# Mutating a nanobody against a putative gamma-glutamylcyclotransferase

The target is a putative gamma-glutamylcyclotransferase from Lachnospiraceae.

Target sequence: MNNHKAKTQLETSQKLTAPYLFTYGTFRHPYVQKHILGRVIEGQEAVLEGYTINCAGQYYDIIEKADANVPGVILPLTEEELDRADIWEDVPLYKRCRKKVRIANGFVTAIVYVKTNRTEPFIELTDYASLSQLSEEKLKEAIDACVASHPELQNMHKQK

Starting nanobody, numbered sequentially along the chain: QVQLQESGGGLVQAGGSLRLTCALSERTDSFRLLGWFRQPPGKEREFVASLRWSSGRTHYTDSVKGRFTISRDNAENTLYLQMNSLKTEDTAVYYCAAINFGSSVIITGLAYWGQGTQVTVSS

Folding the sequences together gives this model.
């Protein structure tokens, strides 16, 4: 590969390298990151503009709403880490969607997990502070059950 | 809130069978994972079996494969554990669990547990 071609491919690869995950929920918690993704990941604060959160039922989902914003973080993941995120998000009940999110210095495209089929009524979340209130004990139980049902995650835990 | 109540435990001779029942206050398809865990005497609670709602896929810890079967009846809001060919090492308090997970799960509803039912297997 010549030097010009290598430089051009590097610049293109920077646009196509590690995906960003936008998360407003449990992936914000270092314990979930460590045990599901395999490492604690330094995130950057971000905002998904033009959306709000439906909290009907037992699962959040994002819903379009003018003049509303969903606060969260972006996490730069490897493709392998994103595949592990799919397990935690119970794909295909949720699916990867690419959405523009606001960061301190502009916008980036990030993956957001969105509910595949909506059957619940709309009940808007009004206290976003609850998204950051995670108990390690409650998360451990859910993580243990998820890992027990997925050998891919069991191997990661054994290697710790 | 979601409530779970186990029943069907008791004393049984090795080689025997028991069927555990877990009554849920909500439909079983309201949860991503239904499971059975157990706490042997003097040990920490350990995984036994799980059933994934989305796929119907089951998973078992190695020591119970071929002997235990997890199943559900969504119309009756009930989870079962059929335990055959019981061994003394199966002696434990058995707990049913209904578990949600994922980045979009509502924090207050991650995991719900029953109070447990004692299973004692005598030789």
């Amino acid at each position: 590969m010549n030097n010009h071609k290598a430089k051009t491919q590097l610049e293109t690869s920077q646009k196509l390298t590690a995906p960003y995950l936008f998360t407003y929920g449990t992936f914000r918690h270092p314990y979930v990151q460590k045990h599901i993704l395999g490492r604690v990941i330094e995130g950057q604060e971000a905002v998904l503009e033009g959306y709000t959160i439906n909290c009907a039922g037992q699962y959040y989902d994002i819903i379009e709403k003018a003049d509303a914003n969903v606060p969260g973080v972006i996490l730069p993941l490897t493709e392998e880490e994103l595949d592990r995120a799919d397990i935690w998000e119970d794909v295909p009940l949720y699916k990867r969607c690419r959405k523009k999110v606001r960061i301190a210095n502009g916008f980036v495209t990030a993956i957001v997990y969105v509910k595949t089929n909506r059957t619940e009524p709309f009940i808007e979340l009004t206290d976003y502070a609850s998204l950051s209130q995670l108990s390690e004990e409650k998360l451990k139980e859910a993580i243990d059950a998820c890992v027990a049902s997925h050998p891919e995650l069991q191997n990661m835990h054994k290697q710790k | 809130q979601v409530q779970l109540q186990e029943s069907g435990g008791g004393l049984v001779q090795a080689g025997g069978s028991l069927r555990l029942t877990c009554a849920l206050s909500e439909r079983t398809d309201s949860f991503r994972l239904l499971g059975w865990f157990r706490q042997p005497p003097g040990k920490e609670r350990e995984f036994v079996a799980s059933l994934r709602w989305s796929s119907g896929r089951t998973h078992y810890t190695d020591s119970v494969k071929g002997r235990f079967t997890i199943s559900r009846d969504n119309a009756e809001n009930t989870l079962y554990l059929q335990m055959n060919s019981l061994k003394t090492e199966d002696t434990a308090v058995y707990y049913c669990a209904a578990i949600n997970f994922g980045s979009s799960v509502i924090i207050t509803g991650l995991a719900y547990w029953g109070q447990g039912t004692q299973v004692t297997v005598s030789s």

All structures and binding effects described here come from computation rather than experiment.

## The center of CDR3

What happens when the binder's S103 gains a negative charge through S103D?

The mutation is predicted to be beneficial, and it joins the baseline. Serine hydrogen bonds to target E89 and lies against F27. Aspartate keeps the backbone bonds to target T26 and E89, while its side chain bonds to T23 and the backbone of G25, T26 and F27. A run of backbone NH groups makes a good cradle for a carboxylate, which probably explains the gain.

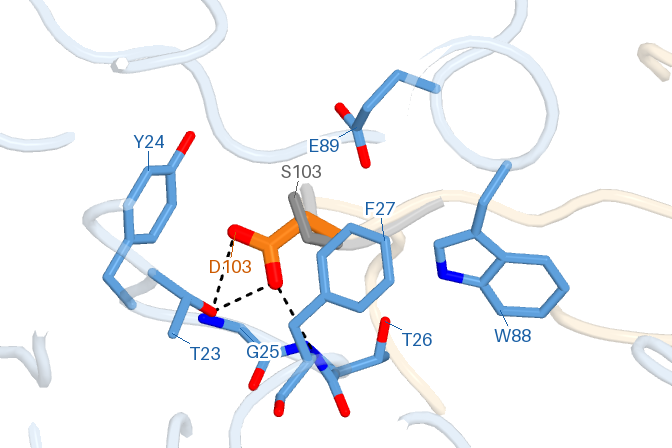
S103D beside target T23, G25, T26, F27 and E89, with the old side chain gray, the new one orange and target residues blue. Here and below, any dashes link polar atoms that lie close in one sampled model; only those that persist from model to model count as bonds in the text.

Does shortening a nearby binder side chain with I106V matter?

The trial is predicted to be neutral, and the baseline keeps I106. Both residues pair with the backbone of target Q58 and rest against Q58, Y59 and Y60. Isoleucine's extra carbon appears to add little.

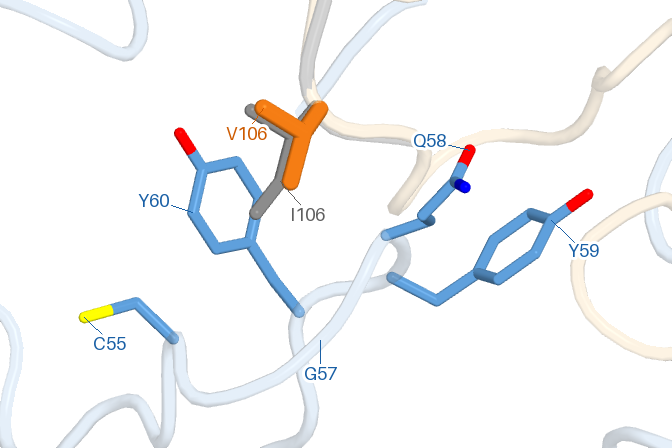
I106V beside target Q58, Y59 and Y60.

How does the binder fare with S104Y and V105T together?

It comes out behind in the prediction, so neither is kept. Tyrosine reaches target Y113 but gives up serine's side-chain hydrogen bonds to target Y94 and the Y60 backbone. Threonine sits against target Y59 as valine does. The exchange of hydrogen bonds for bulk at 104 is a plausible cost, but this trial cannot separate the mutations.

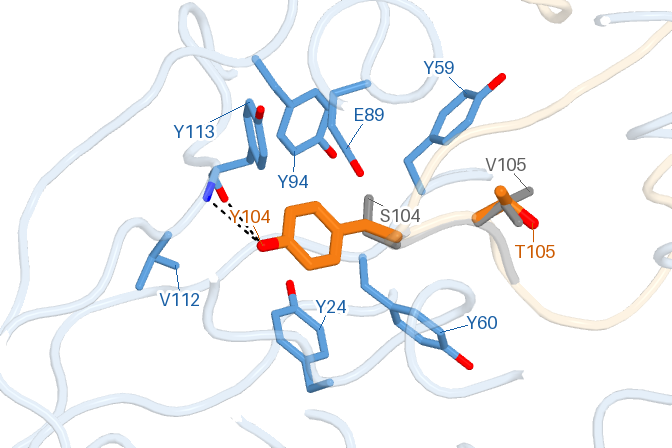
S104Y and V105T among target Y24, Y59, Y60, Y94 and Y113.

## CDR3, from the target's helix to its tyrosines

What does an aromatic ring do at binder position 110, in L110Y?

Predicted binding is about the same, and L110 stays. Leucine contacts target K138, L139 and A142, whereas tyrosine holds K138 and L139 but loses A142. Either large side chain seems able to cover this surface.

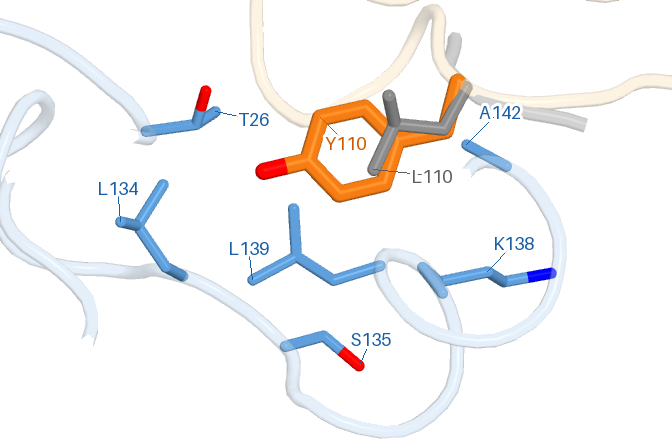
L110Y near target K138, L139 and A142.

What follows from enlarging the next binder residue with A111L?

Predicted binding is far stronger, and L111 enters the baseline. Alanine only grazes target E141, while leucine lies across E141, A142 and A145 on a helix. The small target alanines probably leave a nonpolar patch that leucine can fill. Salt bridges also appear from binder R32 to target D90 and from binder R45 to target E141.

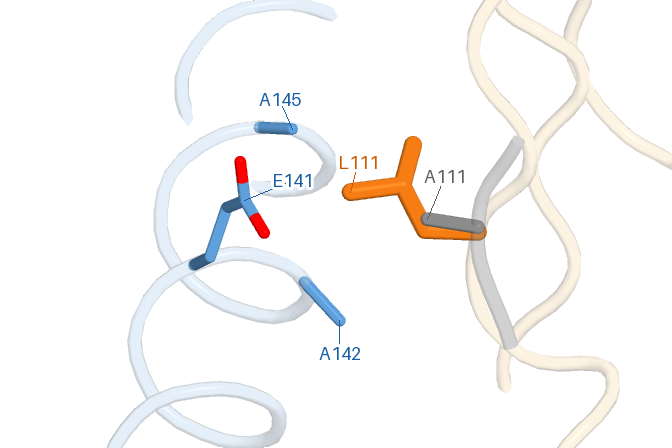
A111L beside target E141, A142 and A145.

With L111 in place, what is the effect of returning to serine through D103S?

The reversal is predicted to be deleterious, so D103 remains. Serine recovers its side-chain bond to target E89 and removes a negative charge from beside that glutamate. However, it loses aspartate's side-chain bonds to target T23 and the G25 to F27 backbone. That network evidently outweighs the repulsion.

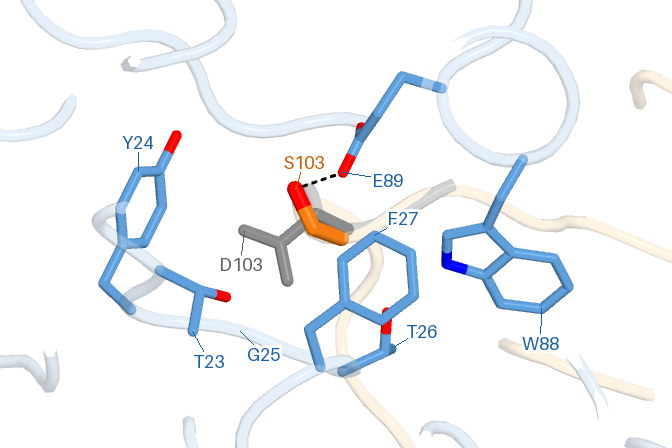
D103S beside target T23, G25, T26, F27 and E89.

How does binder position 111 respond to a ring, in L111Y?

This design is expected to be a far weaker binder, and the baseline is unchanged. Tyrosine contacts target K138 in place of leucine's E141, A142 and A145. The ring is probably too large or rigid to settle where leucine does.

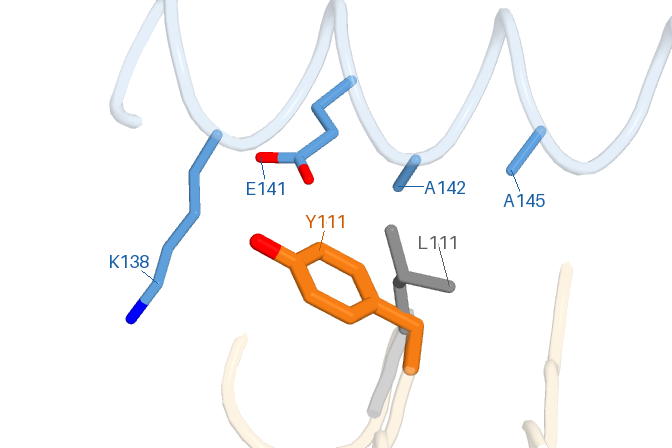
L111Y near target K138, E141, A142 and A145.

What does S104R do by placing a long, positive binder side chain among the target's tyrosines?

Predicted binding is weaker, and S104 stays. Arginine forms a salt bridge with target E89 and bonds to the Y113 backbone, while serine's hydrogen bond to target Y24 disappears. The cost of confining and desolvating arginine may exceed what its new contacts return.

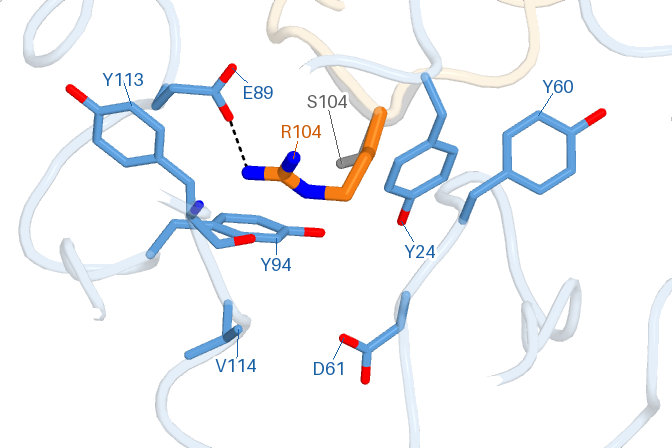
S104R among target Y24, Y60, E89, Y94 and Y113.

How does a shorter branched side chain compare when the binder carries L111V?

Valine comes out behind in the prediction and is not kept. It still touches target E141 and A142 but falls short of A145, and the salt bridges from binder R32 and R45 are lost. Nonpolar character alone seems insufficient without leucine's reach.

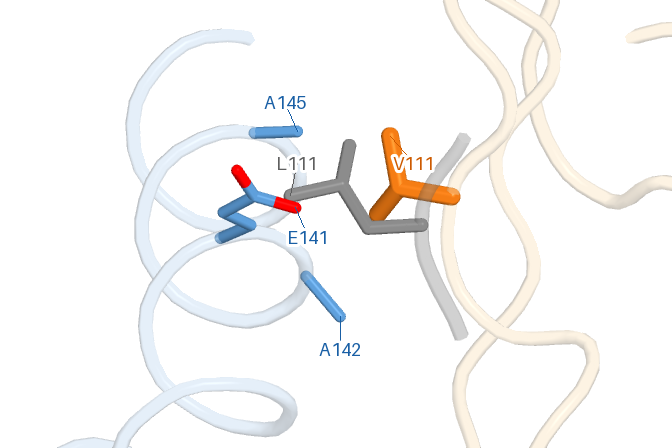
L111V beside target E141, A142 and A145.

## Contacts across the three CDRs

What results from combining R32G in CDR1 with S50Y in CDR2?

The pair is predicted to be strongly deleterious, and the baseline stands. Glycine lacks arginine's salt bridge to target D90 and its hydrogen bond to Y59. Tyrosine loses serine's bond to the target S149 backbone and only brushes that helix. Both sites lose polar contacts, so neither can take the blame alone.

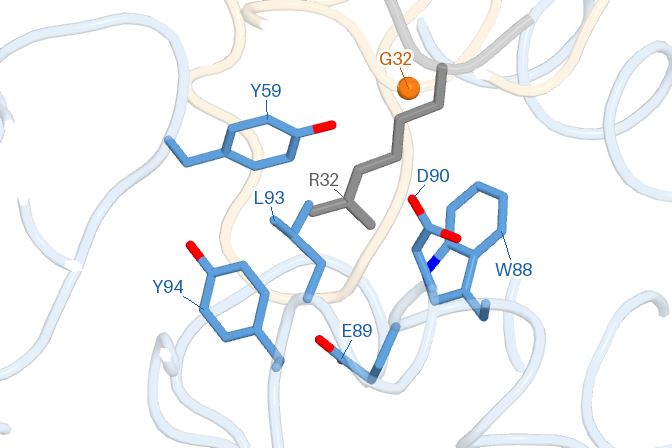
R32G near target Y59, D90 and L93.

What if binder position 110 becomes polar, through L110N?

Predicted binding is much weaker, so leucine is retained. In this baseline leucine rests on target A142, whereas asparagine finds no lasting contact. Since tyrosine is tolerated in the earlier trial without touching A142, the requirement is probably for substantial nonpolar surface more than for that particular contact.

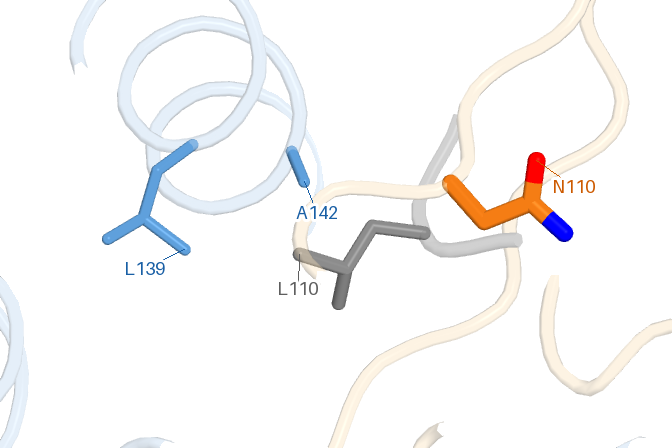
L110N near target L139 and A142.

How does CDR3 respond to G102T together with S104G?

The design comes out ahead in the prediction, and both mutations join the baseline. Threonine preserves the backbone bonds to target T26 and W88 and adds packing against E89 and Y94. Glycine gives up serine's contacts with the target tyrosines, apart from the backbone pairing with Y60. Added packing at 102, backbone freedom at 104 or both could be responsible, since neither mutation is tested alone.

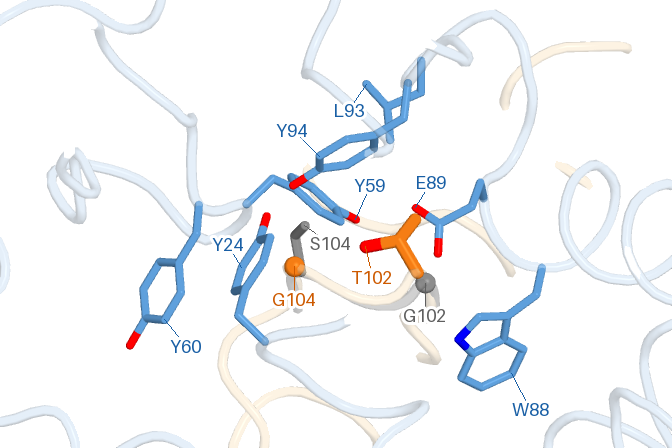
G102T and S104G among target Y24, Y60, W88, E89 and Y94.

What happens when R32I and D103A replace two binder charges with nonpolar groups?

The result is expected to be a much weaker binder, and neither mutation is kept. Isoleucine touches target Y59 and D90 but cannot form arginine's salt bridge. Alanine loses the whole network with target T23 to F27, and the nanobody shifts on the target. The earlier D103S trial suggests that losing aspartate contributes, but the share due to R32I is unknown.

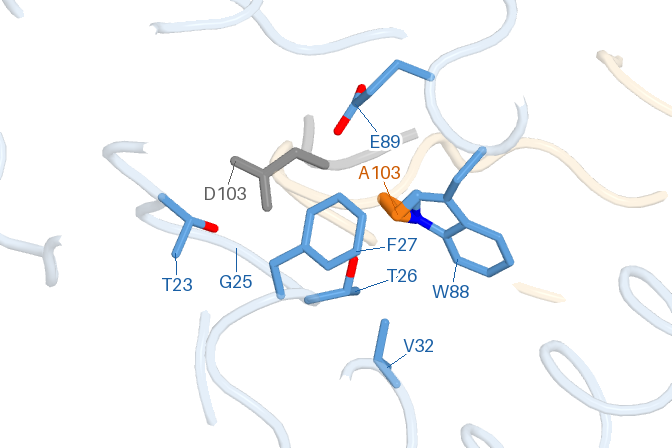
D103A beside target T23, G25, T26, F27 and E89.

Does exchanging a CDR1 ring for an aliphatic side chain, F31L, make a difference?

The design falls far behind in the prediction, so F31 stays. Phenylalanine only skims target Q58 and Y59, and leucine skims Q58. These direct contacts do not explain so large an effect. Binder N100 loses its hydrogen bond to target Q58, which hints that the ring may support the neighboring CDR3.

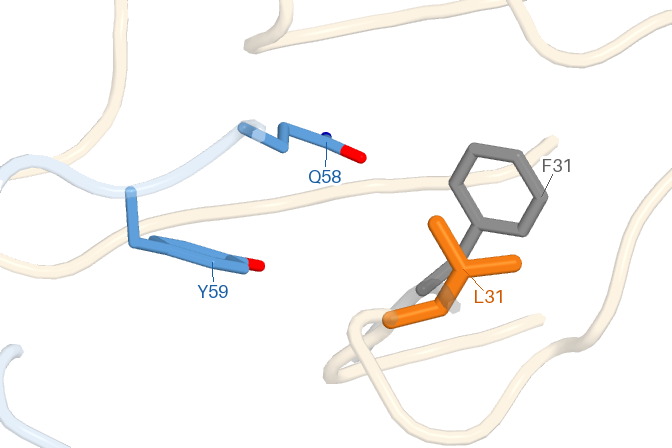
F31L near target Q58 and Y59.

What does the mutation F101I do in CDR3?

It is predicted to be highly deleterious, and the baseline keeps F101. Phenylalanine spans target W88, D90, C146 and H150, while isoleucine reaches only W88. Binder S50 and I99 also lose contacts with the target helix. A broad, flat ring probably bridges these separate stretches of the target in a way that isoleucine cannot.

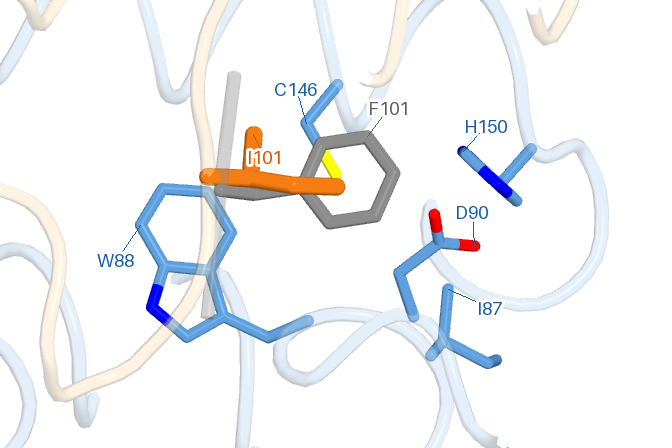
F101I among target W88, D90, C146 and H150.

How does D103S fare now that binder T102 and G104 flank it?

Predicted binding is far weaker, and D103 again remains. Serine bonds to target E89, and its backbone pairs with G25 and T26, but the carboxylate's bonds to T23 and the Y24 to F27 backbone are gone. The penalty is larger than before, suggesting that the altered loop relies more heavily on this anchor.

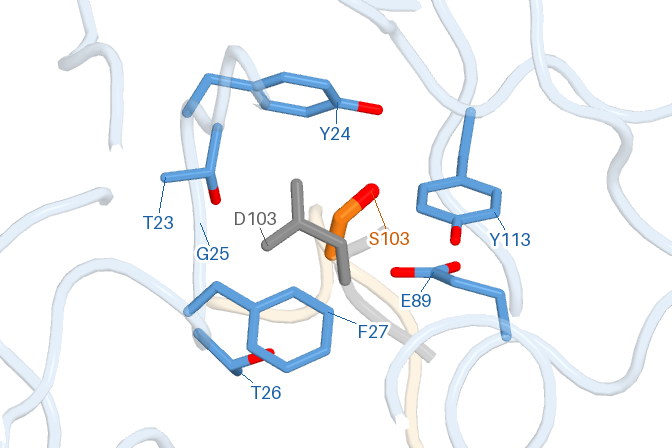
D103S beside target T23 to F27 and E89.

## Along the target's helical face

What is the effect of replacing a CDR2 hydroxyl with a nonpolar branch, in S50V?

The mutant is expected to be a far weaker binder, so S50 is kept. Valine still touches target S149 but cannot hydrogen bond to its backbone, and binder L33 loses contact with S149 too. The site appears to need a hydroxyl held close to the main chain, consistent with the longer tyrosine also missing this bond.

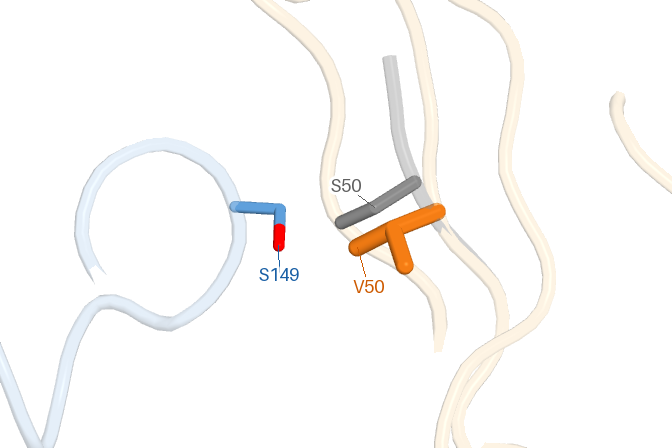
S50V beside target S149.

What does a charge at binder position 111 do, in L111E?

It comes out far behind in the prediction, and L111 stays. Glutamate loses leucine's contacts with target A142 and A145 and sits close to the negative E141. Lost nonpolar packing and charge repulsion probably both contribute.

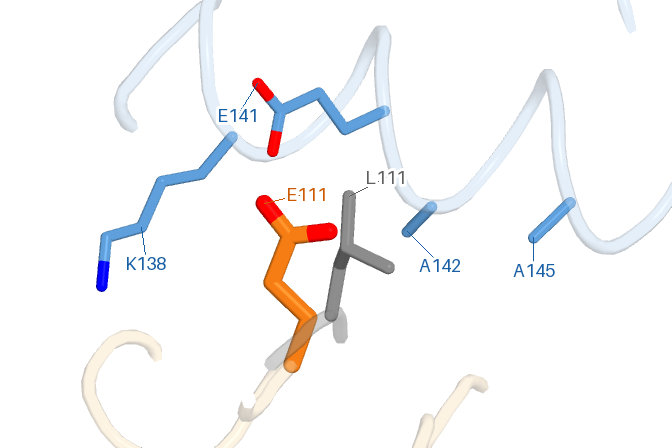
L111E near target K138, E141, A142 and A145.

## The whole interface

The best design carries G102T, S103D, S104G and A111L. Its predicted binding is far stronger than that of the starting nanobody, and its interface is modelled with confidence.

Final sequence: QVQLQESGGGLVQAGGSLRLTCALSERTDSFRLLGWFRQPPGKEREFVASLRWSSGRTHYTDSVKGRFTISRDNAENTLYLQMNSLKTEDTAVYYCAAINFTDGVIITGLLYWGQGTQVTVSS

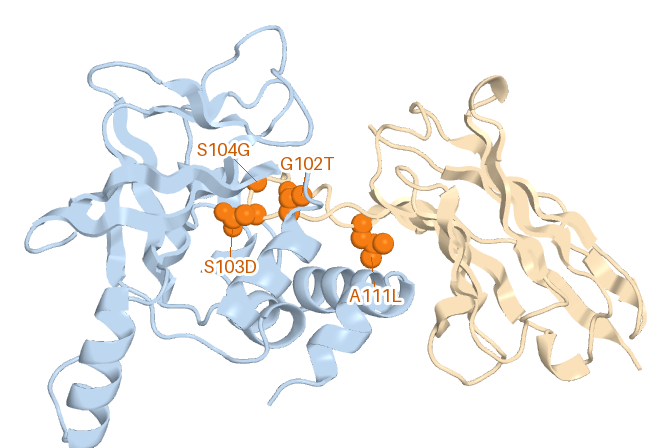
The final complex, with the target pale blue, the binder pale orange and the side chains that differ from the start as orange spheres.

The predictions favor a binder whose CDR3 holds both the target's T23 to F27 segment and its helix around A142. Binder position 103 does best with aspartate, 101 with an aromatic ring, and 111 with leucine over alanine, valine, tyrosine or glutamate. Position 110 accepts leucine or tyrosine, and 106 accepts isoleucine or valine. Threonine at 102 and glycine at 104 are favored as a pair.

Outside CDR3, the predictions favor keeping the binder's F31 and the small hydroxyl side chain of S50. Binder R32 supplies a salt bridge to target D90, though its contribution is never isolated. The changes to avoid are bulk at binder position 104, a small polar amide at 110, a negative charge at 111, and loss of the rings at 31 and 101 or the side-chain hydrogen bonds at 50 and 103.